Fitting an antibody to a charged surface of DicA

A protein surface rich in glutamate, lysine and arginine poses a chemical problem: its charged groups are well served by water, and a binder that covers them must offer something in exchange. The site on the transcriptional repressor DicA is such a surface, largely helical, with leucine, methionine and valine set among the charges. The binder is an antibody Fv. All structures and binding effects described here are computed, and none is measured.

Target sequence: MGNYLADRRMELGLTQKEISEMVGVSEATVSRWESGAIANMRRDKIKRYAEVLKVSPTFIMSGKADSKTTSAPTLSQTETYLLEKFRALDSRGQSAVLNTLEHEYQAMHGDGLSDSLSGTLKHISG

Starting antibody: VH: QVQLVQSGAEVKKPGSSVKVSCKASGGTSINVWYSWVRQAPGQGLEYLGWIQPYLDFTKYNEKFKGRVTITADKSTSTAYMELSSLRSEDTAVYYCARIERGRYKSLTEDDYWGQGTMVTVSS VL: DVVMTQSPLSLPVTLGQPASISCRSSQSVLDSDGNNYLYWFQQRPGQSPRRLIYKASNRDSGVPDRFSGSGSGTDFTLKISRVEAEDVGVYYCMQSYTLSWTFGQGTKLEIK

Structure prediction before any mutation:
């Protein structure tokens, strides 16, 4: 699982390759940054990366939002509410919610592929 | 269902400019891309470029040497393509497309095309 | 730029028979996220292009299941299991792995 840089990139629907081309580095460099290897990132790359991700340079280096910006949300207000309530449930309650969610997801998509939904919940839960 | 409606056909003289609009029926999103594709009579598809309006990034096909400008107005969900210094070989149907990429681990993508705008360049 | 090469460029097919179109990219379009940024489009005579397949193997909504995409890296195939009269048109592969998006030359499918 990547760090907050990977989360922000995925929120925007961008690939590591696209980031590499927009920032002017190798894809391997983006992968290393997303794994936490950012201590030696050049100042010009910090600025460019922040521009590409629409975040502050402070966010690039720490994952913390600038005091004047809201945190770069990976979740909506509704998603945050759902996560808070889900985490507060016991195991029985969590299972019941997941069963209902999976049922409704499959009803909408029609073929039983739920990888994206299951992965999202696994990511949040883990 | 998003629909893309492009501005009407245009007849232009060599050396002039054309600006084609592409209005989307859906709202804006941070994961939306607009692209422009042209097709000369009897020819294949060729990208002019694209814009990601939220990020304010554009990429142009270098073949056009800065003759193309792609913009978007997020408040109206409208993309624009302007081609300057028109030549007879720019006679083509110009298509806009809107791609809505899945976020996080979603594999889904939505792809919508406009009806096309015929641009005829003739002396 | 990533060059997309289609084969064949002209594909006459007997109605009801299978058809296969190859697309080769000059470099891999497989991203580290595990997806191939390779797409298939159909353009029927007189119509706008329509995407059939996204990310190499995923059918768009409303695309008949006789269409399938496969392949990875640099070699991709679009298959039509049983060609119907409405399948006449030109088929394009396209990559969006790099920022400079490119189409293949097109394959004209005709009923012989």
């Amino acid at each position: 699982m990547g760090n907050y840089l990977a989360d922000r990139r995925m929120e925007l629907g961008l690939t590591q390759k696209e980031i590499s081309e927009m920032v002017g580095v190798s894809e391997a460099t983006v992968s290393r940054w997303e794994s936490g290897a950012i201590a030696n990132m050049r100042r010009d790359k910090i600025k460019r990366y922040a521009e590409v991700l629409k975040v502050s340079p402070t966010f690039i280096m720490s994952g913390k939002a600038d005091s004047k910006t809201t945190s770069a949300p990976t979740l909506s207000q509704t998603e945050t509410y759902l996560l808070e309530k889900f985490r507060a449930l016991d195991s029985r309650g969590q299972s019941a919610v997941l069963n209902t969610l999976e049922h409704e997801y499959q009803a909408m998509h029609g073929d039983g592929l739920s990888d994206s939904l299951s992965g999202t919940l696994k990511h949040i839960s883990g | 269902q998003v629909q893309l409606v492009q501005s009407g056909a245009e007849v232009k003289k060599p050396g002039s400019s054309v600006k084609v609009s592409c209005k989307a029926s859906g709202g804006t999103s941070i994961n939306v891309w607009y692209s422009w594709v042209r097709q000369a009579p009897g020819q294949g598809l060729e990208y002019l470029g694209w814009i990601q309006p939220y990020l304010d990034f554009t990429k142009y096909n270098e073949k056009f040497k800065g003759r193309v400008t792609i913009t978007a107005d997020k408040s109206t969900s409208t993309a624009y393509m302007e081609l300057s210094s028109l030549r007879s070989e720019d006679t083509a149907v110009y298509y806009c497309a809107r791609i809505e990429r899945g976020r996080y681990k979603s594999l889904t993508e939505d792809d919508y095309w406009g009806q096309g705008t015929m641009v005829t360049v003739s002396s | 730029d990533v060059v997309m090469t289609q084969s064949p460029l002209s594909l006459p097919v007997t109605l009801g028979q299978p058809a296969s179109i190859s697309c080769r990219s000059s470099q891999s379009v497989l991203d580290s996220d595990g997806n191939n940024y390779l797409y298939w489009f159909q353009q029927r005579p007189g119509q706008s292009p329509r995407r059939l397949i996204y990310k190499a193997s995923n059918r768009d909504s409303g695309v008949p299941d006789r269409f399938s995409g496969s392949g990875s890296g640099t070699d991709f195939t679009l298959k039509i299991s049983r060609v119907e009269a409405e399948d006449v048109g030109v088929y394009y592969c396209m990559q969006s792995y790099t920022l400079s998006w490119t189409f293949g030359q097109g394959t004209k499918l005709e009923i012989k």

The prefixes H: and L: mark the antibody's heavy and light chains, and unprefixed residues belong to DicA. Numbering is sequential along each chain. Each mutant is made from, and compared with, the best design so far, called the incumbent.

The first mutant changes H:leucine 55 to glutamate. The leucine, in CDR-H2, rests against Leu12, Leu14 and Lys54. The predicted verdict is an impaired binder. No reliable binding pose emerges, but a charge beside two target leucines probably costs more than any attraction to Lys54 repays.

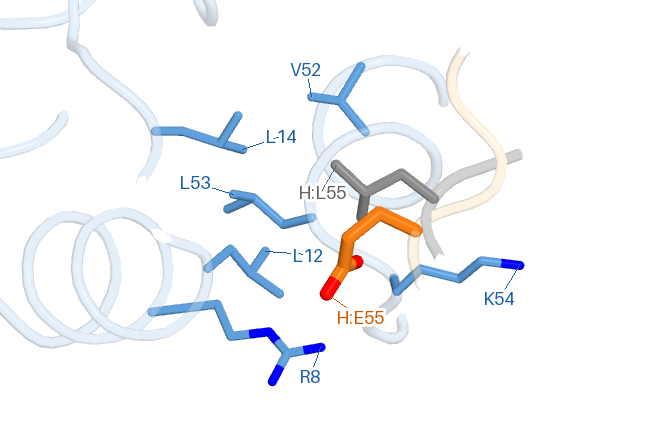
H:leucine 55 to glutamate near Leu12, Leu14 and Lys54, with the old side chain gray, the new one orange and target residues blue. Throughout, dashed lines are the polar contacts of just the one model drawn; the discussion ignores those that don't recur across predictions.

The next mutant combines H:phenylalanine 57 to methionine, H:threonine 108 to glycine and L:aspartate 31 to histidine. The phenylalanine lies against Met22 and Val52, the threonine has no steady contact, and the aspartate touches Thr15 near the like-charged Glu27. Predicted binding drops sharply. The mutant cannot be placed with confidence, and the loss cannot be assigned to any one mutation.

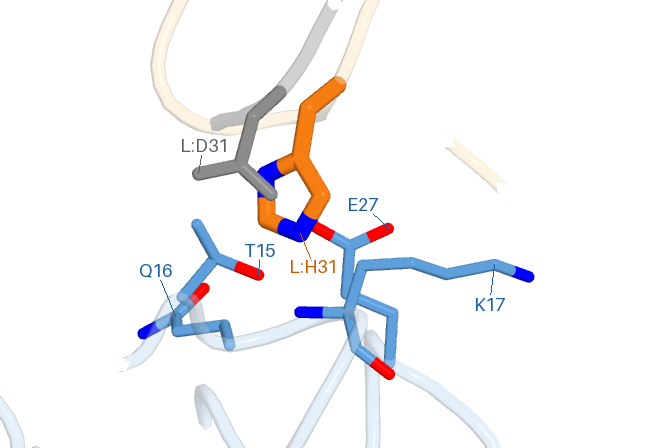
L:aspartate 31 to histidine, with Thr15, Gln16, Lys17 and Glu27.

Three light-chain mutations come together: L:aspartate 31 to asparagine, L:tyrosine 97 to arginine and L:leucine 99 to glutamate. The aspartate touches Thr15, while the tyrosine leans on Lys17 and hydrogen-bonds to Glu27. The leucine nestles among Glu18, Glu21 and Met22, its backbone hydrogen-bonded to Glu21. The computed verdict is greatly reduced binding. The new contacts are uncertain, although a glutamate beside two target glutamates is a plausible liability.

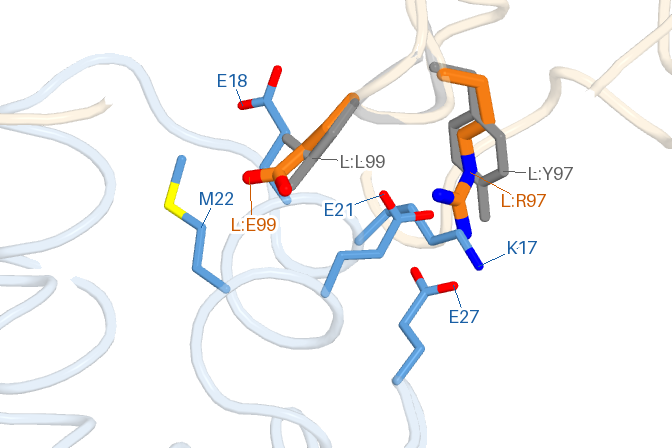
L:leucine 99 to glutamate and L:tyrosine 97 to arginine, with Lys17, Glu18, Glu21, Met22 and Glu27.

Another mutant changes H:tyrosine 54 to glutamate, L:tyrosine 37 to tryptophan and L:leucine 99 to tyrosine. The old residues respectively graze Lys54, rest on Thr15 and meet Glu18, Glu21 and Met22. Per the model, the combination probably lowers affinity a great deal. No dependable pose results. The larger light-chain side chains may crowd the interface, but their effects are not isolated.

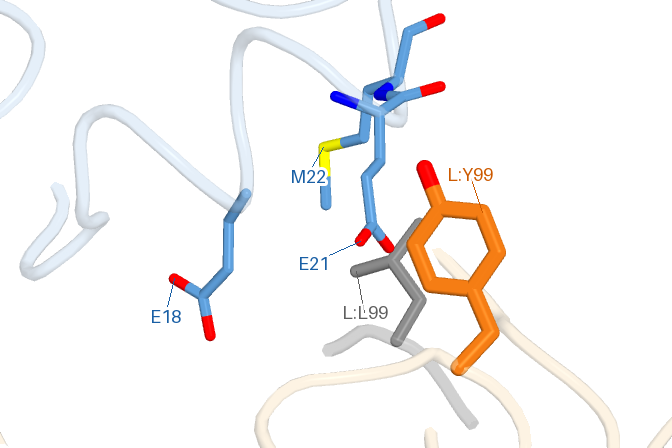
L:leucine 99 to tyrosine, with Glu18, Glu21 and Met22.

Next come H:tyrosine 104 to threonine, L:tyrosine 97 to glutamine and L:leucine 99 to asparagine. H:Tyr104 shares a backbone-to-backbone hydrogen bond with Met10, and the two CDR-L3 residues cover Lys17, Glu18, Glu21, Met22 and Glu27. The predicted direction of binding is steeply downward. The pose is doubtful; these polar replacements may together give up too much nonpolar surface.

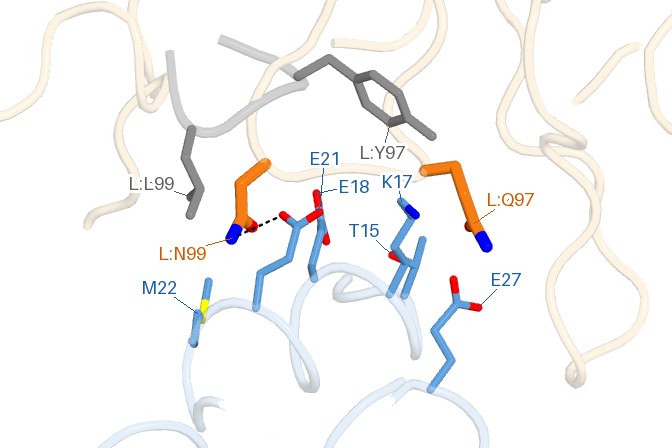
L:leucine 99 to asparagine and L:tyrosine 97 to glutamine, with Lys17, Glu18, Glu21, Met22 and Glu27.

A single mutation takes H:arginine 103 to glycine. This CDR-H3 arginine lies along Glu11 and forms a salt bridge with it. Where the change is made, modelled affinity falls. No trustworthy pose is found, but glycine cannot form the ion pair and may also loosen the loop.

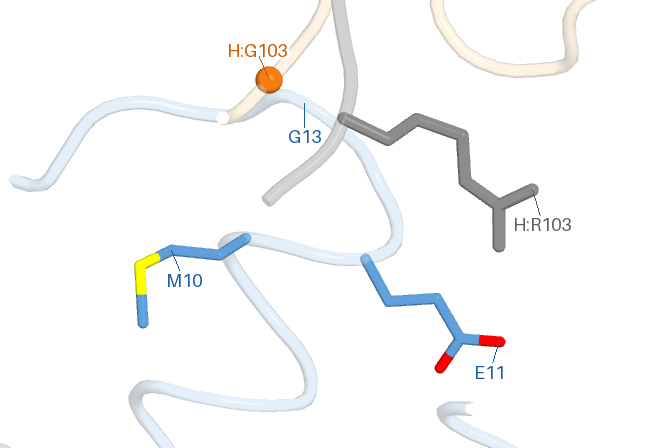
H:arginine 103 to glycine, with Met10, Glu11 and Gly13.

The following mutant joins H:phenylalanine 57 to tyrosine, H:arginine 101 to glutamine and L:tyrosine 97 to lysine. H:Phe57 meets Met22 and Val52, H:Arg101 pairs with Glu18 and hydrogen-bonds to the Gly13 backbone, and L:Tyr97 engages Lys17 and Glu27. The prediction is a severely impaired binder. Its placement is unresolved. Losing the salt bridge and setting a lysine beside Lys17 could each contribute.

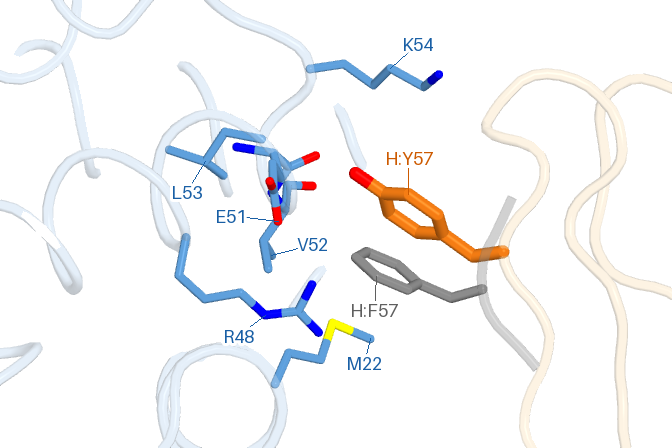
H:phenylalanine 57 to tyrosine, with Met22, Arg48, Val52 and their neighbours.

The mutation of L:leucine 99 to isoleucine puts an isomer in place of the side chain that meets Glu18, Glu21 and Met22. Computed binding drops. There is no convincing pose to inspect, but since both residues are hydrophobic and equal in size, the difference probably lies in shape: isoleucine branches closer to the backbone.

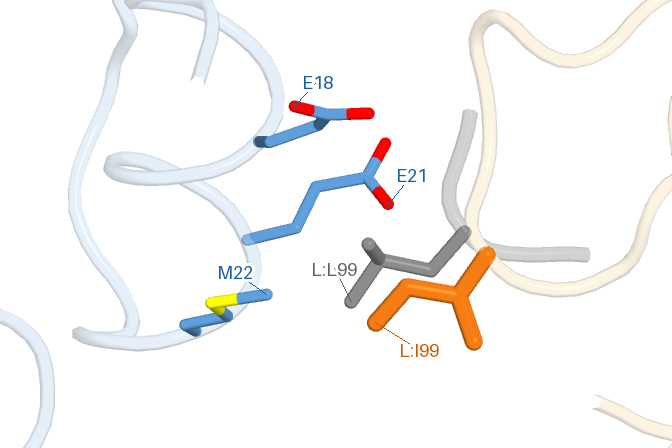
L:leucine 99 to isoleucine, with Glu18, Glu21 and Met22.

At the adjacent position, L:threonine 98 to serine removes a methyl group from a residue that only brushes Lys17 and Glu21. The predicted verdict is greatly improved binding, and this mutant becomes the incumbent. In a shifted pose, the serine lies against Lys17 and hydrogen-bonds to Glu21, and L:Gln27 bonds to Lys17. L:Asp31 leaves Glu27, gaining a salt bridge with Arg9 and a hydrogen bond to the Gln16 backbone. The bonds from H:Tyr104 to Met10 and from L:Ser32 to Glu27 are lost. Shedding the methyl may let the hydroxyl reach Glu21 and the light chain settle differently.

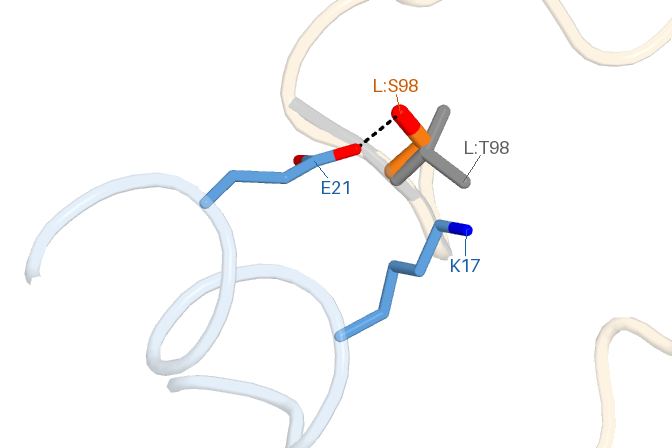
L:threonine 98 to serine, with Lys17 and Glu21.

With L:Ser98 in place, a mutant adds H:glutamine 52 to isoleucine, H:phenylalanine 57 to methionine and H:tyrosine 104 to arginine. Of the old residues, only the phenylalanine now holds a steady contact, with Met22. Per the model, the set probably boosts affinity, and all three mutations pass into the incumbent. H:Ile52 grazes Leu14 and Met22, H:Met57 reaches Met22 and Val52, and H:Arg104 restores the backbone bond to Met10. As the pose shifts, H:Trp33 meets Glu18 and H:Tyr54 meets Leu12, while L:Gln27 and L:Asp31 lose their recent bonds and the aspartate returns toward Glu27. Better nonpolar packing may explain the gain, although no mutation can be credited alone.

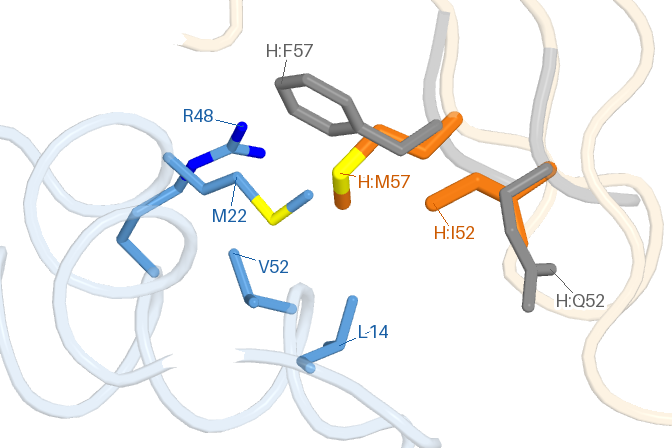
H:phenylalanine 57 to methionine and H:glutamine 52 to isoleucine, with Leu14, Met22, Arg48 and Val52.

Changing H:glutamate 109 to aspartate shortens a CDR-H3 side chain that has no lasting contact with DicA. Predicted binding moves in neither direction appreciably, so the incumbent stands. The pose shifts, but the aspartate also finds no steady partner, which probably explains the tolerance.

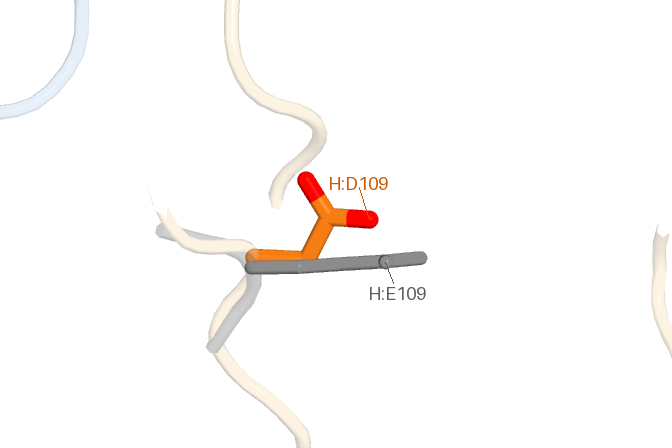
H:glutamate 109 to aspartate, with no target residue near enough to draw.

The next mutant takes H:isoleucine 52 to arginine, replacing a residue in light contact with Leu14 and Met22. Modelled affinity is roughly preserved, and the incumbent keeps its isoleucine. The antibody adopts a different pose, with the arginine hydrogen-bonded to the Leu12 backbone. One modest interaction seems to substitute for another.

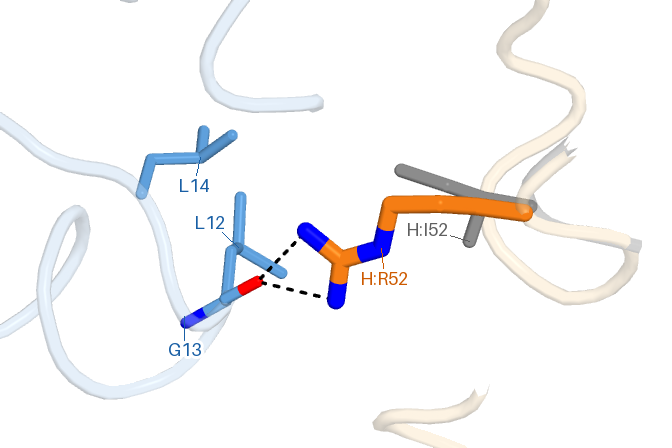
H:isoleucine 52 to arginine, with Leu12, Gly13 and Leu14.

Mutating L:tyrosine 97 to glutamate replaces the side chain that leans on Lys17 and hydrogen-bonds to Glu27. The computed verdict is a badly impaired binder. In a shifted pose the glutamate still touches Lys17, but the bond to Glu27 is gone. A likely reason is that tyrosine's hydroxyl can donate a hydrogen bond to that carboxylate, whereas another carboxylate repels it.

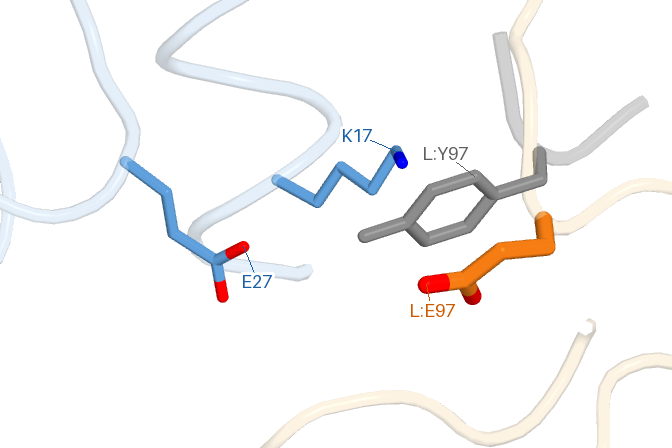
L:tyrosine 97 to glutamate, with Lys17 and Glu27.

Another single mutant changes H:arginine 101 to threonine. The arginine holds both Glu18 and the backbone of Gly13. Predicted binding drops steeply. The pose is different, and the threonine makes no consistent contact. A short, neutral side chain presumably lacks the reach and charge to link those partners.

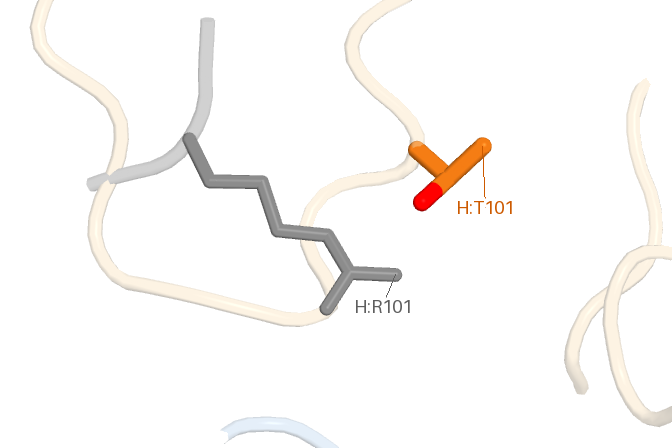
H:arginine 101 to threonine, with no target residue near enough to draw.

The mutation of L:serine 96 to tyrosine enlarges a residue that only skims Glu18. The modelled verdict is essentially unchanged binding, and the serine stays. Although the pose shifts, the tyrosine likewise only skims Glu18, so its ring appears to add little useful contact.

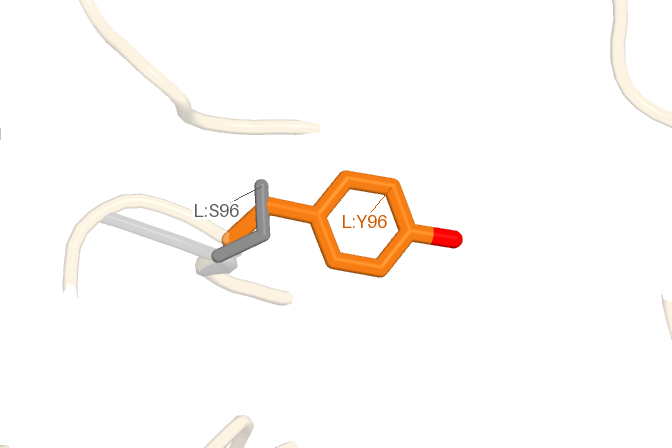
L:serine 96 to tyrosine, with no target residue near enough to draw.

A further mutant combines H:glycine 102 to alanine, H:arginine 104 to asparagine and L:leucine 99 to isoleucine. The glycine grazes Gly13, the arginine's backbone bonds to Met10, and the leucine meets Glu18, Glu21 and Met22. Per the model, the combination probably lowers affinity greatly. The pose shifts and H:Asn104 loses the Met10 bond, while the alanine and isoleucine keep their predecessors' contacts. A disturbed CDR-H3 may contribute, as may the isoleucine, which is unfavorable alone in the starting antibody, though its contacts here do not show why.

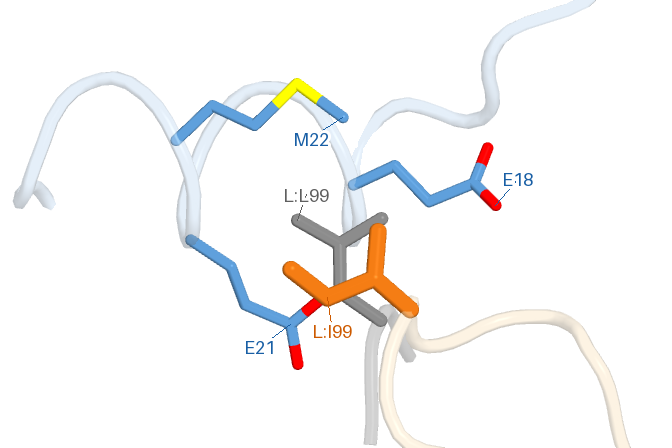
L:leucine 99 to isoleucine, beside Glu18, Glu21 and Met22.

The best design overall carries L:threonine 98 to serine, H:glutamine 52 to isoleucine, H:phenylalanine 57 to methionine and H:tyrosine 104 to arginine. It is predicted to bind far better than the starting antibody, and its interface is modelled with moderate confidence.

Final antibody: VH: QVQLVQSGAEVKKPGSSVKVSCKASGGTSINVWYSWVRQAPGQGLEYLGWIIPYLDMTKYNEKFKGRVTITADKSTSTAYMELSSLRSEDTAVYYCARIERGRRKSLTEDDYWGQGTMVTVSS VL: DVVMTQSPLSLPVTLGQPASISCRSSQSVLDSDGNNYLYWFQQRPGQSPRRLIYKASNRDSGVPDRFSGSGSGTDFTLKISRVEAEDVGVYYCMQSYSLSWTFGQGTKLEIK

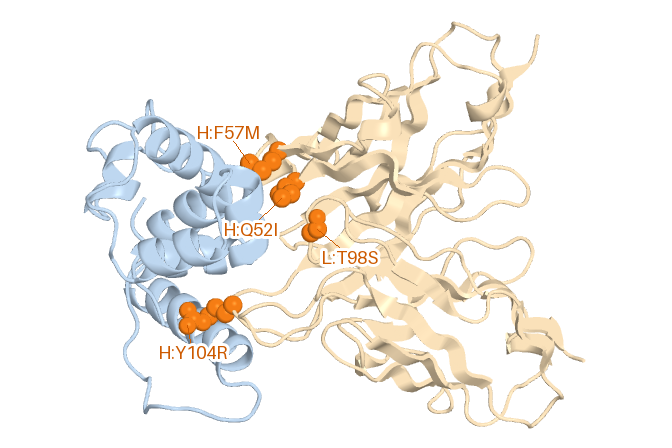
The whole final complex, with DicA pale blue, the antibody pale orange and the side chains that differ from the start as orange spheres.

Against DicA, the predictions favor giving the target's glutamates specific partners: arginine at H:101 for Glu18, tyrosine at L:97 for Glu27, serine over threonine at L:98 for Glu21, and arginine at H:103 beside Glu11. Around these they favor nonpolar packing, with leucine at H:55 against Leu12 and leucine at L:99 against Met22 and the neighbouring glutamates. Methionine at H:57, covering Met22 and Val52, and arginine at H:104, with its backbone bonded to Met10, are supported only as a set with H:Ile52.

Positions H:52, H:109 and L:96 tolerate the single replacements tried. The predictions argue against acidic side chains at H:55 or L:97, against short, neutral residues at H:101 or H:103, and against reshaping L:Leu99, even to isoleucine.